The target is a phosphotransferase enzyme family protein from Actinomycetes, possibly a single domain of it. Its site combines a loop with neighbouring helices, where nonpolar side chains lie among charged ones.

Target sequence: MDQLPLGRDALLRVGGLIRQIHDASEGVKLPATDGWKMLLPAEEPDLMCHNDLAPWNLIMGERWVFIDWDAAGPSTRLWDLAYAAQSFGLLFDEQPVAEAALRLRAVVDGYGADAAMRKALPEALVKRTAAMYDLLESSYRRESSPGPTCT

Starting 67-residue minibinder: MSLIMLAFQASQGESEETHRALMSRVEEVDEGLGDNEEAKELLRRKTANATNVELAEIILEFMFRYR

Modelled complex:
């Protein structure tokens, strides 16, 4: 877990790999029902996505491969990329804005995000962050519920 | 405090403490824009009356604008 931060060239490659995964999933028919239960559902899903694109799920051998597809399901390019950008951008860590910007730019540039996606991505990042904390808070509250209390 | 944590706090409401933290990050963004006076003017316009959620979004938007 304490690996060196990925440099610009590595992050560009990560972005490109994510784009290849998304492009390969294009045209795959989504389930016709809401039988899929996503922990952090995207609005208007249109693509089967990994949903957990993070450094600890990337194997960097001769080929770079994302593993641990347990969260895969209906989502969007934007929603999936938002999590990847947070994770590979190290946005969970305190850092200067300039350092974070270099990482985010590298991931997004490697993905080849168009102007519309770049414009939508800031809102998606905020919304996904809020949804994640709401989920964690909801799970914690349920676990700590004062129902029939046996202390 | 991490940028993601500030974005979460912004989503929870209009705290003055959160506002000050976000404006500190806006100042970092402004410094990073260097001599790009058009971008600096745009930043000032967008942040002038922004809510905390809008500030978080503006900071992230400007992080994609490369110097």
């Amino acid at each position: 877990m304490d690996q060196l931060p990925l440099g610009r060239d590595a992050l560009l490659r990560v972005g490109g790999l994510i784009r290849q995964i998304h492009d390969a999933s294009e045209g795959v028919k989504l389930p016709a029902t809401d039988g899929w239960k996503m922990l952090l559902p995207a609005e208007e899903p249109d693509l089967m996505c990994h949903n957990d694109l993070a450094p600890w799920n990337l194997i960097m051998g001769e080929r770079w491969v994302f593993i641990d597809w347990d969260a895969a399901g209906p989502s969007t390019r934007l929603w999936d990329l938002a999590y990847a950008a947070q994770s590979f951008g190290l946005l969970f860590d305190e850092q200067p804005v300039a350092e974070a910007a270099l990482r985010l730019r590298a991931v997004v540039d490697g993905y080849g995000a168009d102007a519309a996606m770049r414009k939508a991505l800031p809102e998606a990042l905020v919304k996904r962050t809020a949804a994640m904390y709401d989920l964690l808070e909801s799970s914690y509250r349920r676990e700590s519920s004062p129902g029939p209390t046996c202390t | 405090m991490s940028l993601i944590m500030l974005a979460f706090q912004a989503s929870q409401g209009e705290s003055e403490e959160t506002h000050r933290a976000l404006m500190s990050r806006v100042e970092e963004v402004d410094e990073g824009l260097g001599d790009n006076e058009e971008a600096k003017e745009l930043l000032r316009r967008k942040t002038a009356n922004a809510t905390n959620v809008e500030l978080a979004e503006i900071i992230l938007e400007f992080m994609f604008r490369y110097r």

All structures and binding outcomes here are computed predictions, not measurements. The binder's N-terminus and helix 1 lie against target loop residues L91 to E94 and nearby Y133, helix 2 meets target V97, and helix 4 rests on the target helices bearing L104 and P122. Each design is compared with the template, the best sequence up to that point.

Taken alone, E61->I is predicted to bind less tightly than the starting template. Binder E61, in helix 4, only grazes target P122, and the isoleucine variant cannot be placed reliably, so the contacts do not explain the loss.

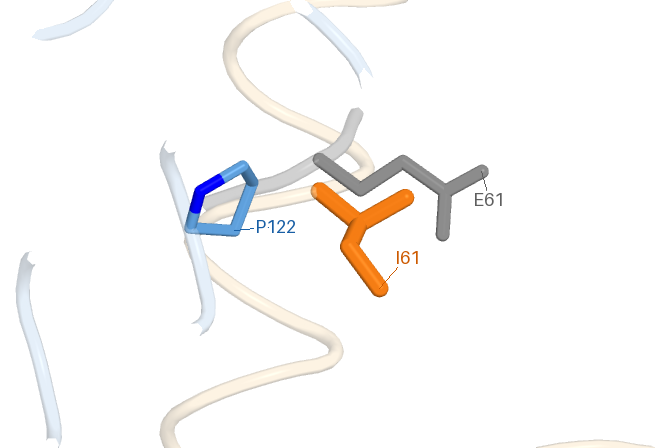
E61->I beside target P122, with the old side chain gray, the new one orange and the target blue. Each close-up shows one of several predicted models, with close polar atoms joined by dashes; a bond that most other predictions lack is treated as absent in the text.

The predicted outcome for I4->T is a gain, and this design becomes the template. In helix 1, isoleucine lies against target Q86, L91, F92 and T129. Threonine gives up Q86 and T129 but keeps the backbone-to-backbone hydrogen bond with L91 and adds a bond from its hydroxyl to the L91 backbone, which may contribute to the gain.

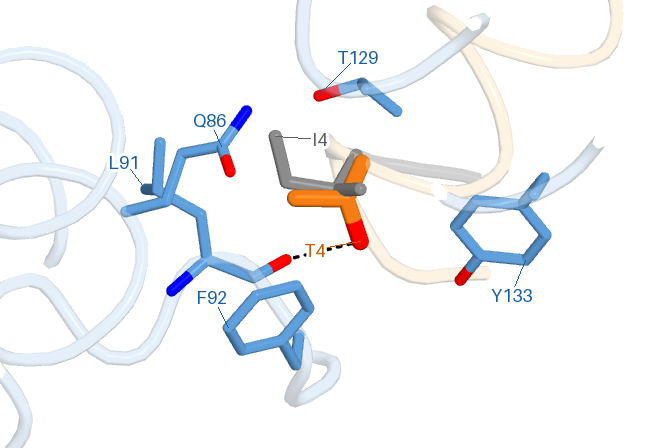
I4->T among target Q86, L91, F92 and T129.

T4->L is best read as neutral for predicted binding, and T4 stays. Leucine loses the hydroxyl bond to target L91 but reaches Q86 and T129, so added packing may offset the missing polar contact.

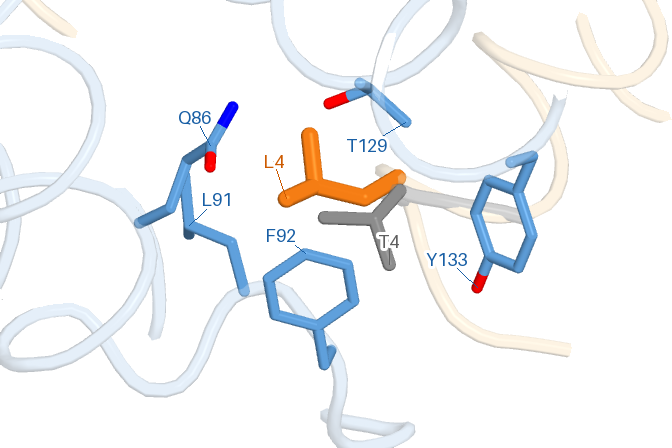
T4->L with target Q86, L91, F92 and T129.

Grafting E57->R onto the template greatly loosens its modelled grip. Binder E57, in helix 4, touches target P122, E123 and V126, with its negative charge close to that of E123. Arginine looks like the better electrostatic match, yet it forms no salt bridge and loses V126. Fit against this helix may matter more than charge.

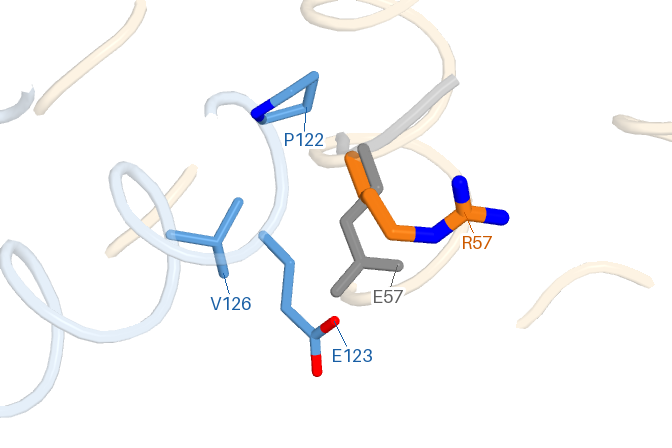
E57->R near target P122, E123 and V126.

The S2->H + V29->K design is expected to bind far less tightly than the template. Binder S2 rests against target F92 and D93, while V29 in helix 2 only brushes target V97. The model finds no dependable placement for the variant, and neither mutation can be singled out.

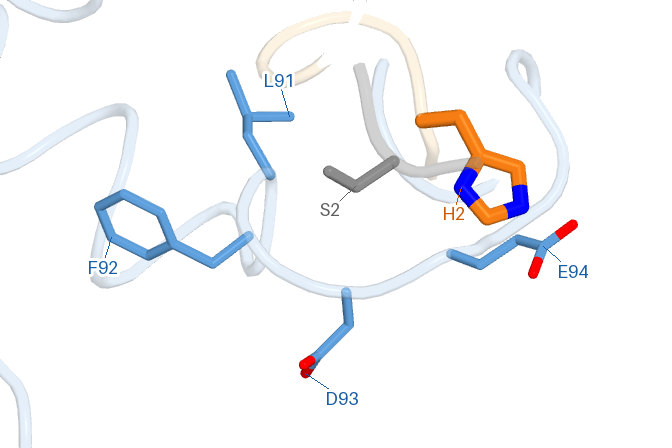
S2->H, laid onto the template's pose, beside target F92 and D93.

For M1->K + T4->H, the computed result is a loss. Binder position 1 keeps its backbone hydrogen bond to target E94. Histidine at position 4 trades the hydroxyl bond to target L91 for a hydrogen bond to Y133 and added packing against T129, M132 and Y133. A broader footprint is thus no guarantee of improvement, although either mutation could be responsible.

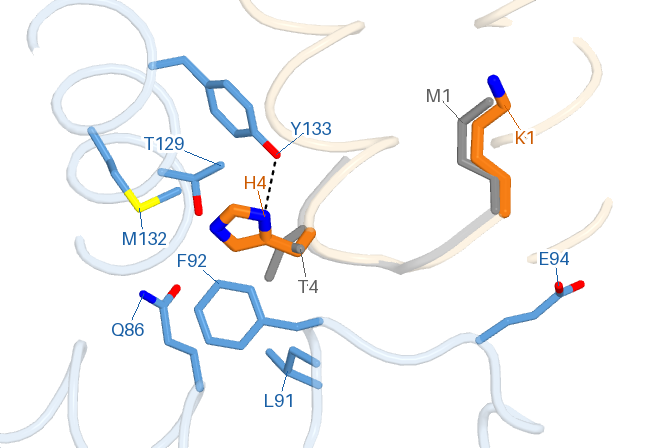
M1->K + T4->H with target L91, E94, M132 and Y133.

R25->G + M63->F amounts to a large downgrade in predicted binding. Binder M63, in helix 4, nestles among target V97, A100, A101 and L104, whereas R25 in helix 2 only skims Q95 and V97. A rigid ring may fit poorly where methionine can bend, and glycine may destabilize its helix, but the variant's position is too uncertain to support either explanation.

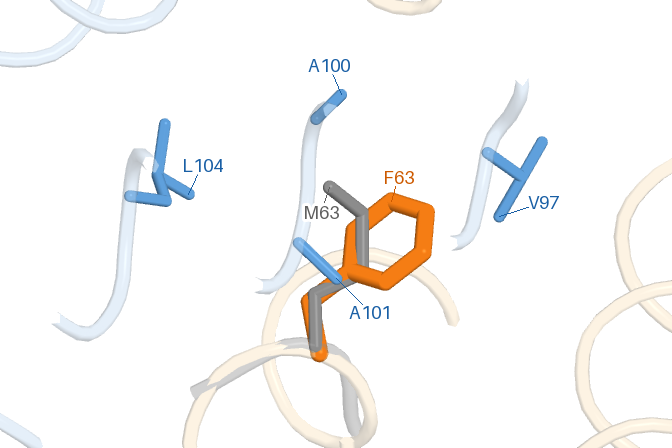
M63->F among target V97, A100, A101 and L104.

Introducing T4->W sharply weakens the template's predicted hold. Tryptophan retains the backbone bond to target L91 and touches the same residues as the tolerated leucine. The contacts alone do not account for the difference, but the indole may be too bulky beside the loop.

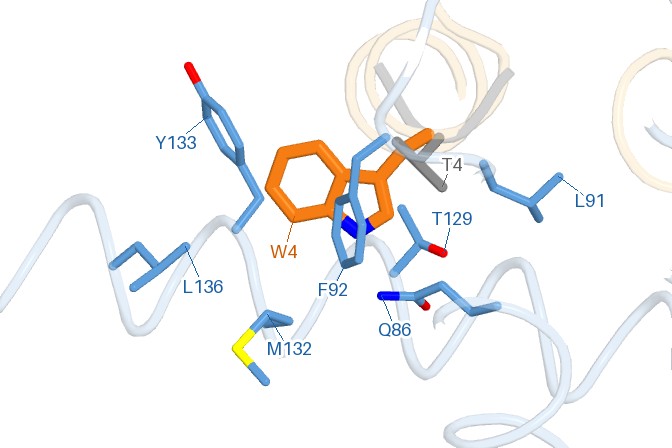
T4->W with target Q86, L91, F92 and T129.

On its own, R67->L is predicted to bind far more tightly, and it joins T4 in the template. Arginine at the binder's C-terminus hardly reaches target R105. Leucine settles against target A101, and its backbone hydrogen bonds to R105, while binder Y66 loses its own backbone bond to that residue. The gain plausibly reflects new nonpolar packing and the removal of a positive charge near R105.

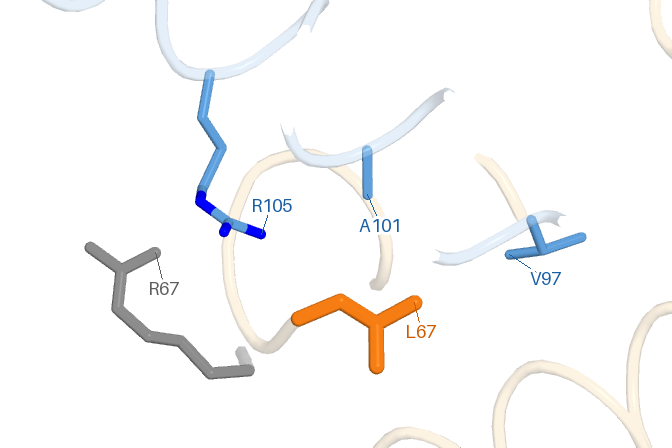
R67->L near target V97, A101 and R105.

Against this template, L60->K gives a large computed loss. In helix 4, lysine still touches target P122 and L125, as leucine does. Binder E61 gains contact with P122, but binder M63 loses target L104. The likely cost is placing a charge against a nonpolar surface.

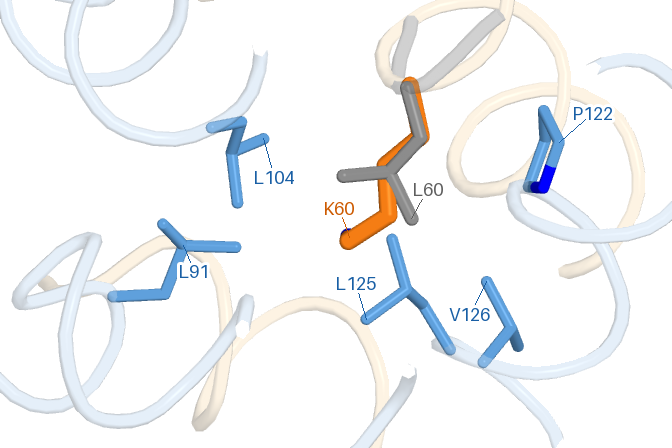
L60->K with target L104, P122 and L125.

R25->F counts as a neutral mutation in the predictions and is not carried forward. Both side chains lean on target V97 from helix 2, suggesting that this contact does not require arginine's charge.

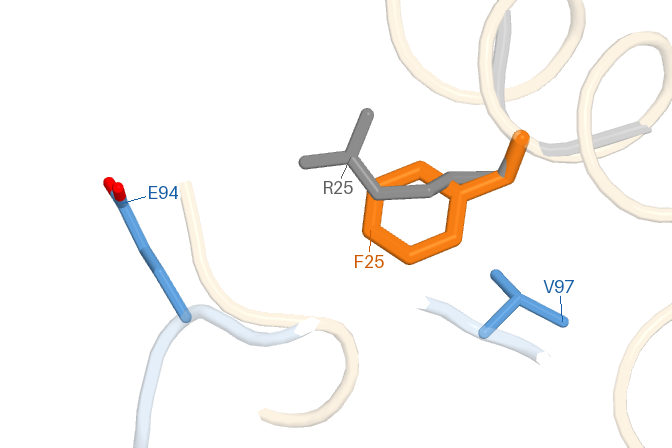
R25->F beside target E94 and V97.

Placing M63->V in the template loosens its modelled grip. Valine keeps target A100 and A101 but falls short of V97 and L104. Binder V29 and L67 pick up contact with V97 without rescuing the design, so methionine's reach appears useful.

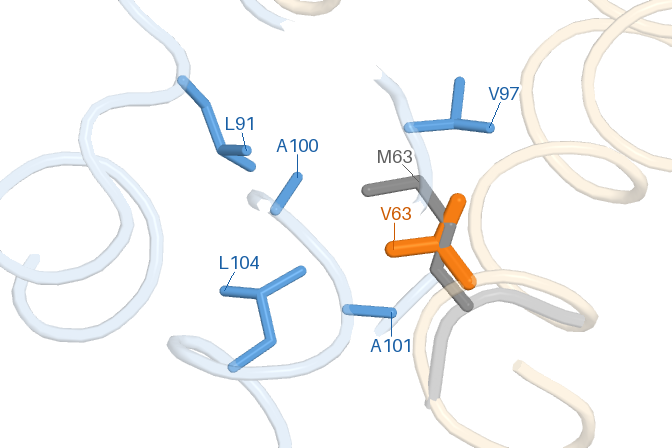
M63->V among target V97, A100, A101 and L104.

The E57->K + F64->Y design is expected to bind less tightly than the template. Lysine, like arginine before it, loses target V126. Binder F64, in helix 4, sits among target L104, V108, L121, P122 and L125. Tyrosine leaves L125, reaches R105 and R118, and hydrogen bonds to the R118 backbone, while binder L60 loses P122. The earlier arginine result makes position 57 a suspect, but the effects are not separated.

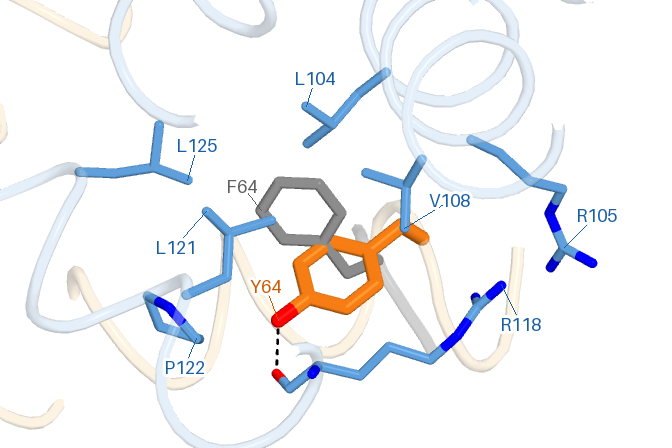
F64->Y with target L104, R105, R118 and L125.

The predicted outcome for M1->Q is a wash, and M1 stays. The hydrogen bond to target E94 comes from the binder's backbone and survives the swap, which may explain why the side chain makes little difference.

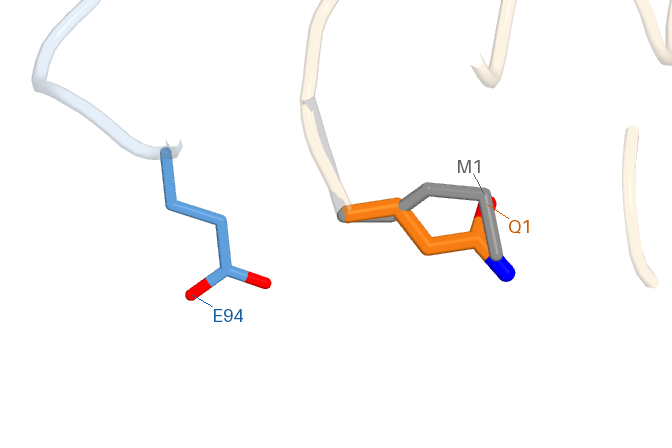
M1->Q beside target E94.

T4->I can be regarded as neutral for modelled binding, so T4 remains. Isoleucine loses the hydroxyl bond and target T129 but gains packing against Q86 and L91. Threonine's earlier advantage over isoleucine does not recur in this L67 template, suggesting that it depends on the rest of the binder.

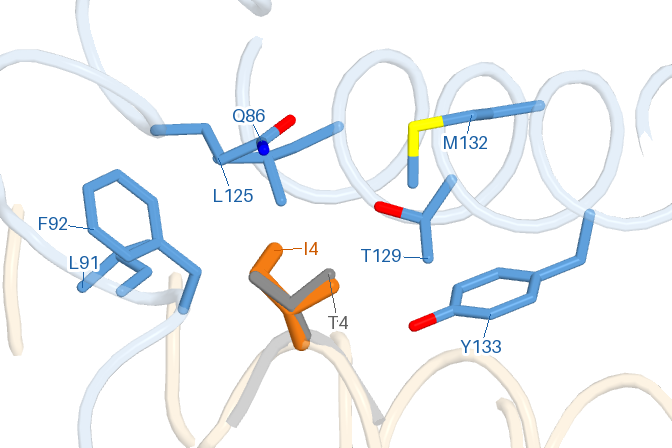
T4->I among target Q86, L91, F92 and T129.

Grafting T4->S + F64->L onto the template improves its predicted grip, and both mutations are carried forward. Serine preserves threonine's hydrogen bonding to target L91, leaves T129 and adds a hydrogen bond to Q86. Leucine keeps target L104, V108, L121 and P122 while releasing L125. The gain could come from the added polar contact, an easier fit in the nonpolar patch, or both.

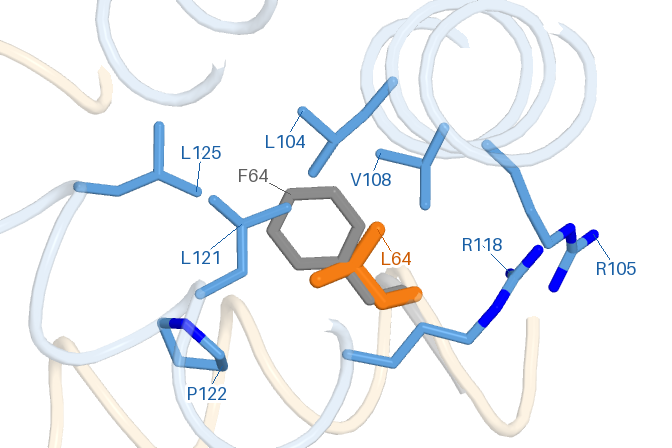
F64->L with target L104, V108, L121, P122 and L125.

By itself, A56->Y is predicted to bind less tightly than the new template. Alanine in helix 4 scarcely meets target V126, whereas tyrosine rests against it. Binder L3 and S4 also gain contact with target L91 and Y133, respectively. These added contacts leave the loss unexplained.

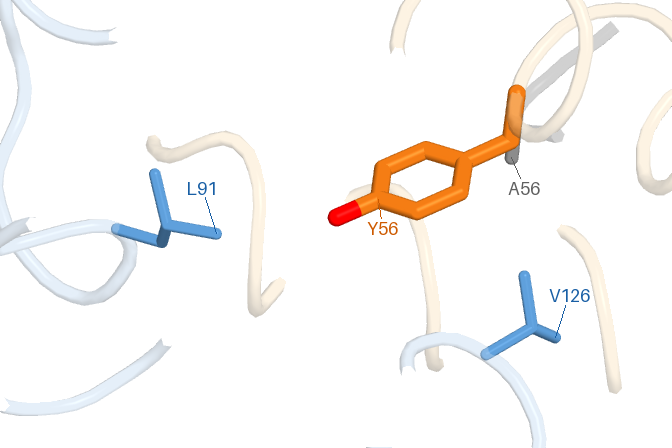
A56->Y near target L91 and V126.

For F8->I, the computed result is a draw, and F8 is retained. In helix 1, isoleucine keeps target Y133 and exchanges E137 for F92 and T129. Binder M5 shifts from target Y133 to F92, and binder S4 gains packing against L91. The two arrangements seem to serve about equally well.

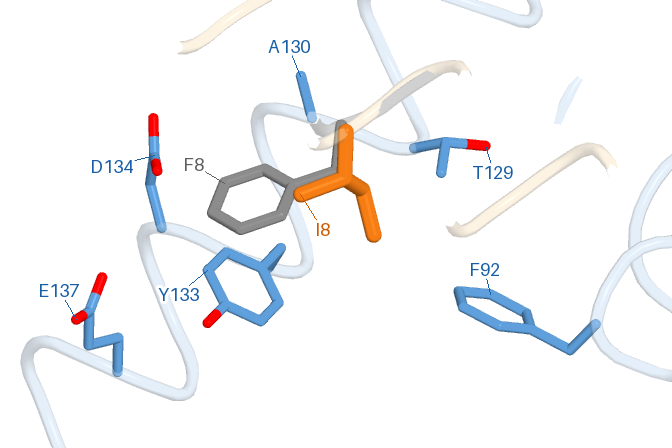
F8->I with target F92, T129, Y133 and E137.

L60->F is likewise neutral for predicted binding and is not adopted. The ring keeps target P122 and L125 and extends to L91 and V126. Together with the lysine result, this suggests that nonpolar character matters more here than size.

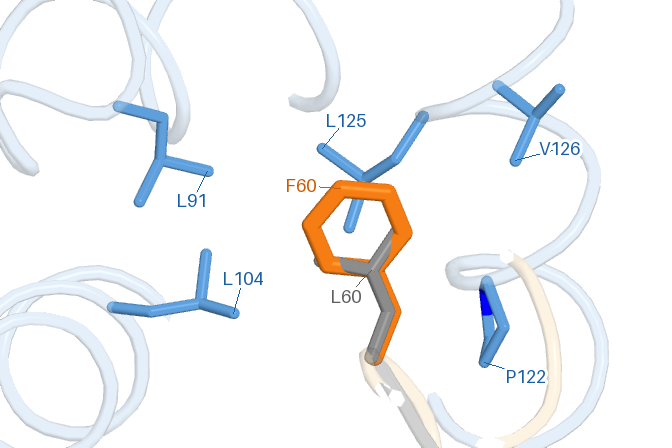
L60->F among target L91, P122, L125 and V126.

The best design overall carries I4->S + F64->L + R67->L. It is predicted to bind far better than the start, and its interface is modelled with confidence.

Final sequence: MSLSMLAFQASQGESEETHRALMSRVEEVDEGLGDNEEAKELLRRKTANATNVELAEIILEFMLRYL

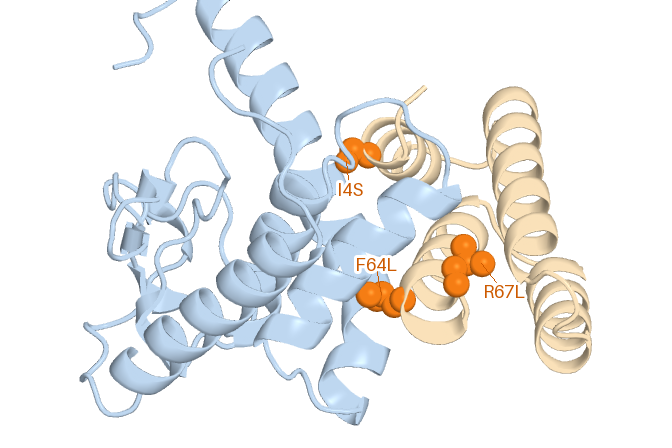
The final complex, with the target pale blue, the binder pale orange and the side chains that differ from the start as orange spheres.

The predictions favor a binder that hydrogen bonds to the target's loop and presents nonpolar side chains to its helices. At the loop, the backbones of binder positions 1 and 4 engage target E94 and L91. A small hydroxyl side chain suits position 4, with serine also reaching target Q86, although leucine and isoleucine can match threonine in some templates. There is latitude at binder position 8, where phenylalanine or isoleucine covers target Y133, and at position 25, where arginine or phenylalanine meets target V97.

Along helix 4 and the C-terminus, the favored binder residues are glutamate at 57 against target V126, leucine or phenylalanine at 60 against P122 and L125, and methionine at 63 spanning V97 and L104. Leucine at 64 fits the patch around target V108 and L121, though its benefit is seen only together with S4. Leucine at 67, beside target A101 and R105, gives the largest predicted gain from a single mutation. The predictions argue against tryptophan at binder position 4, tyrosine at 56, lysine at 60, isoleucine at 61 and valine at 63, and against making position 57 positive merely because target E123 is nearby.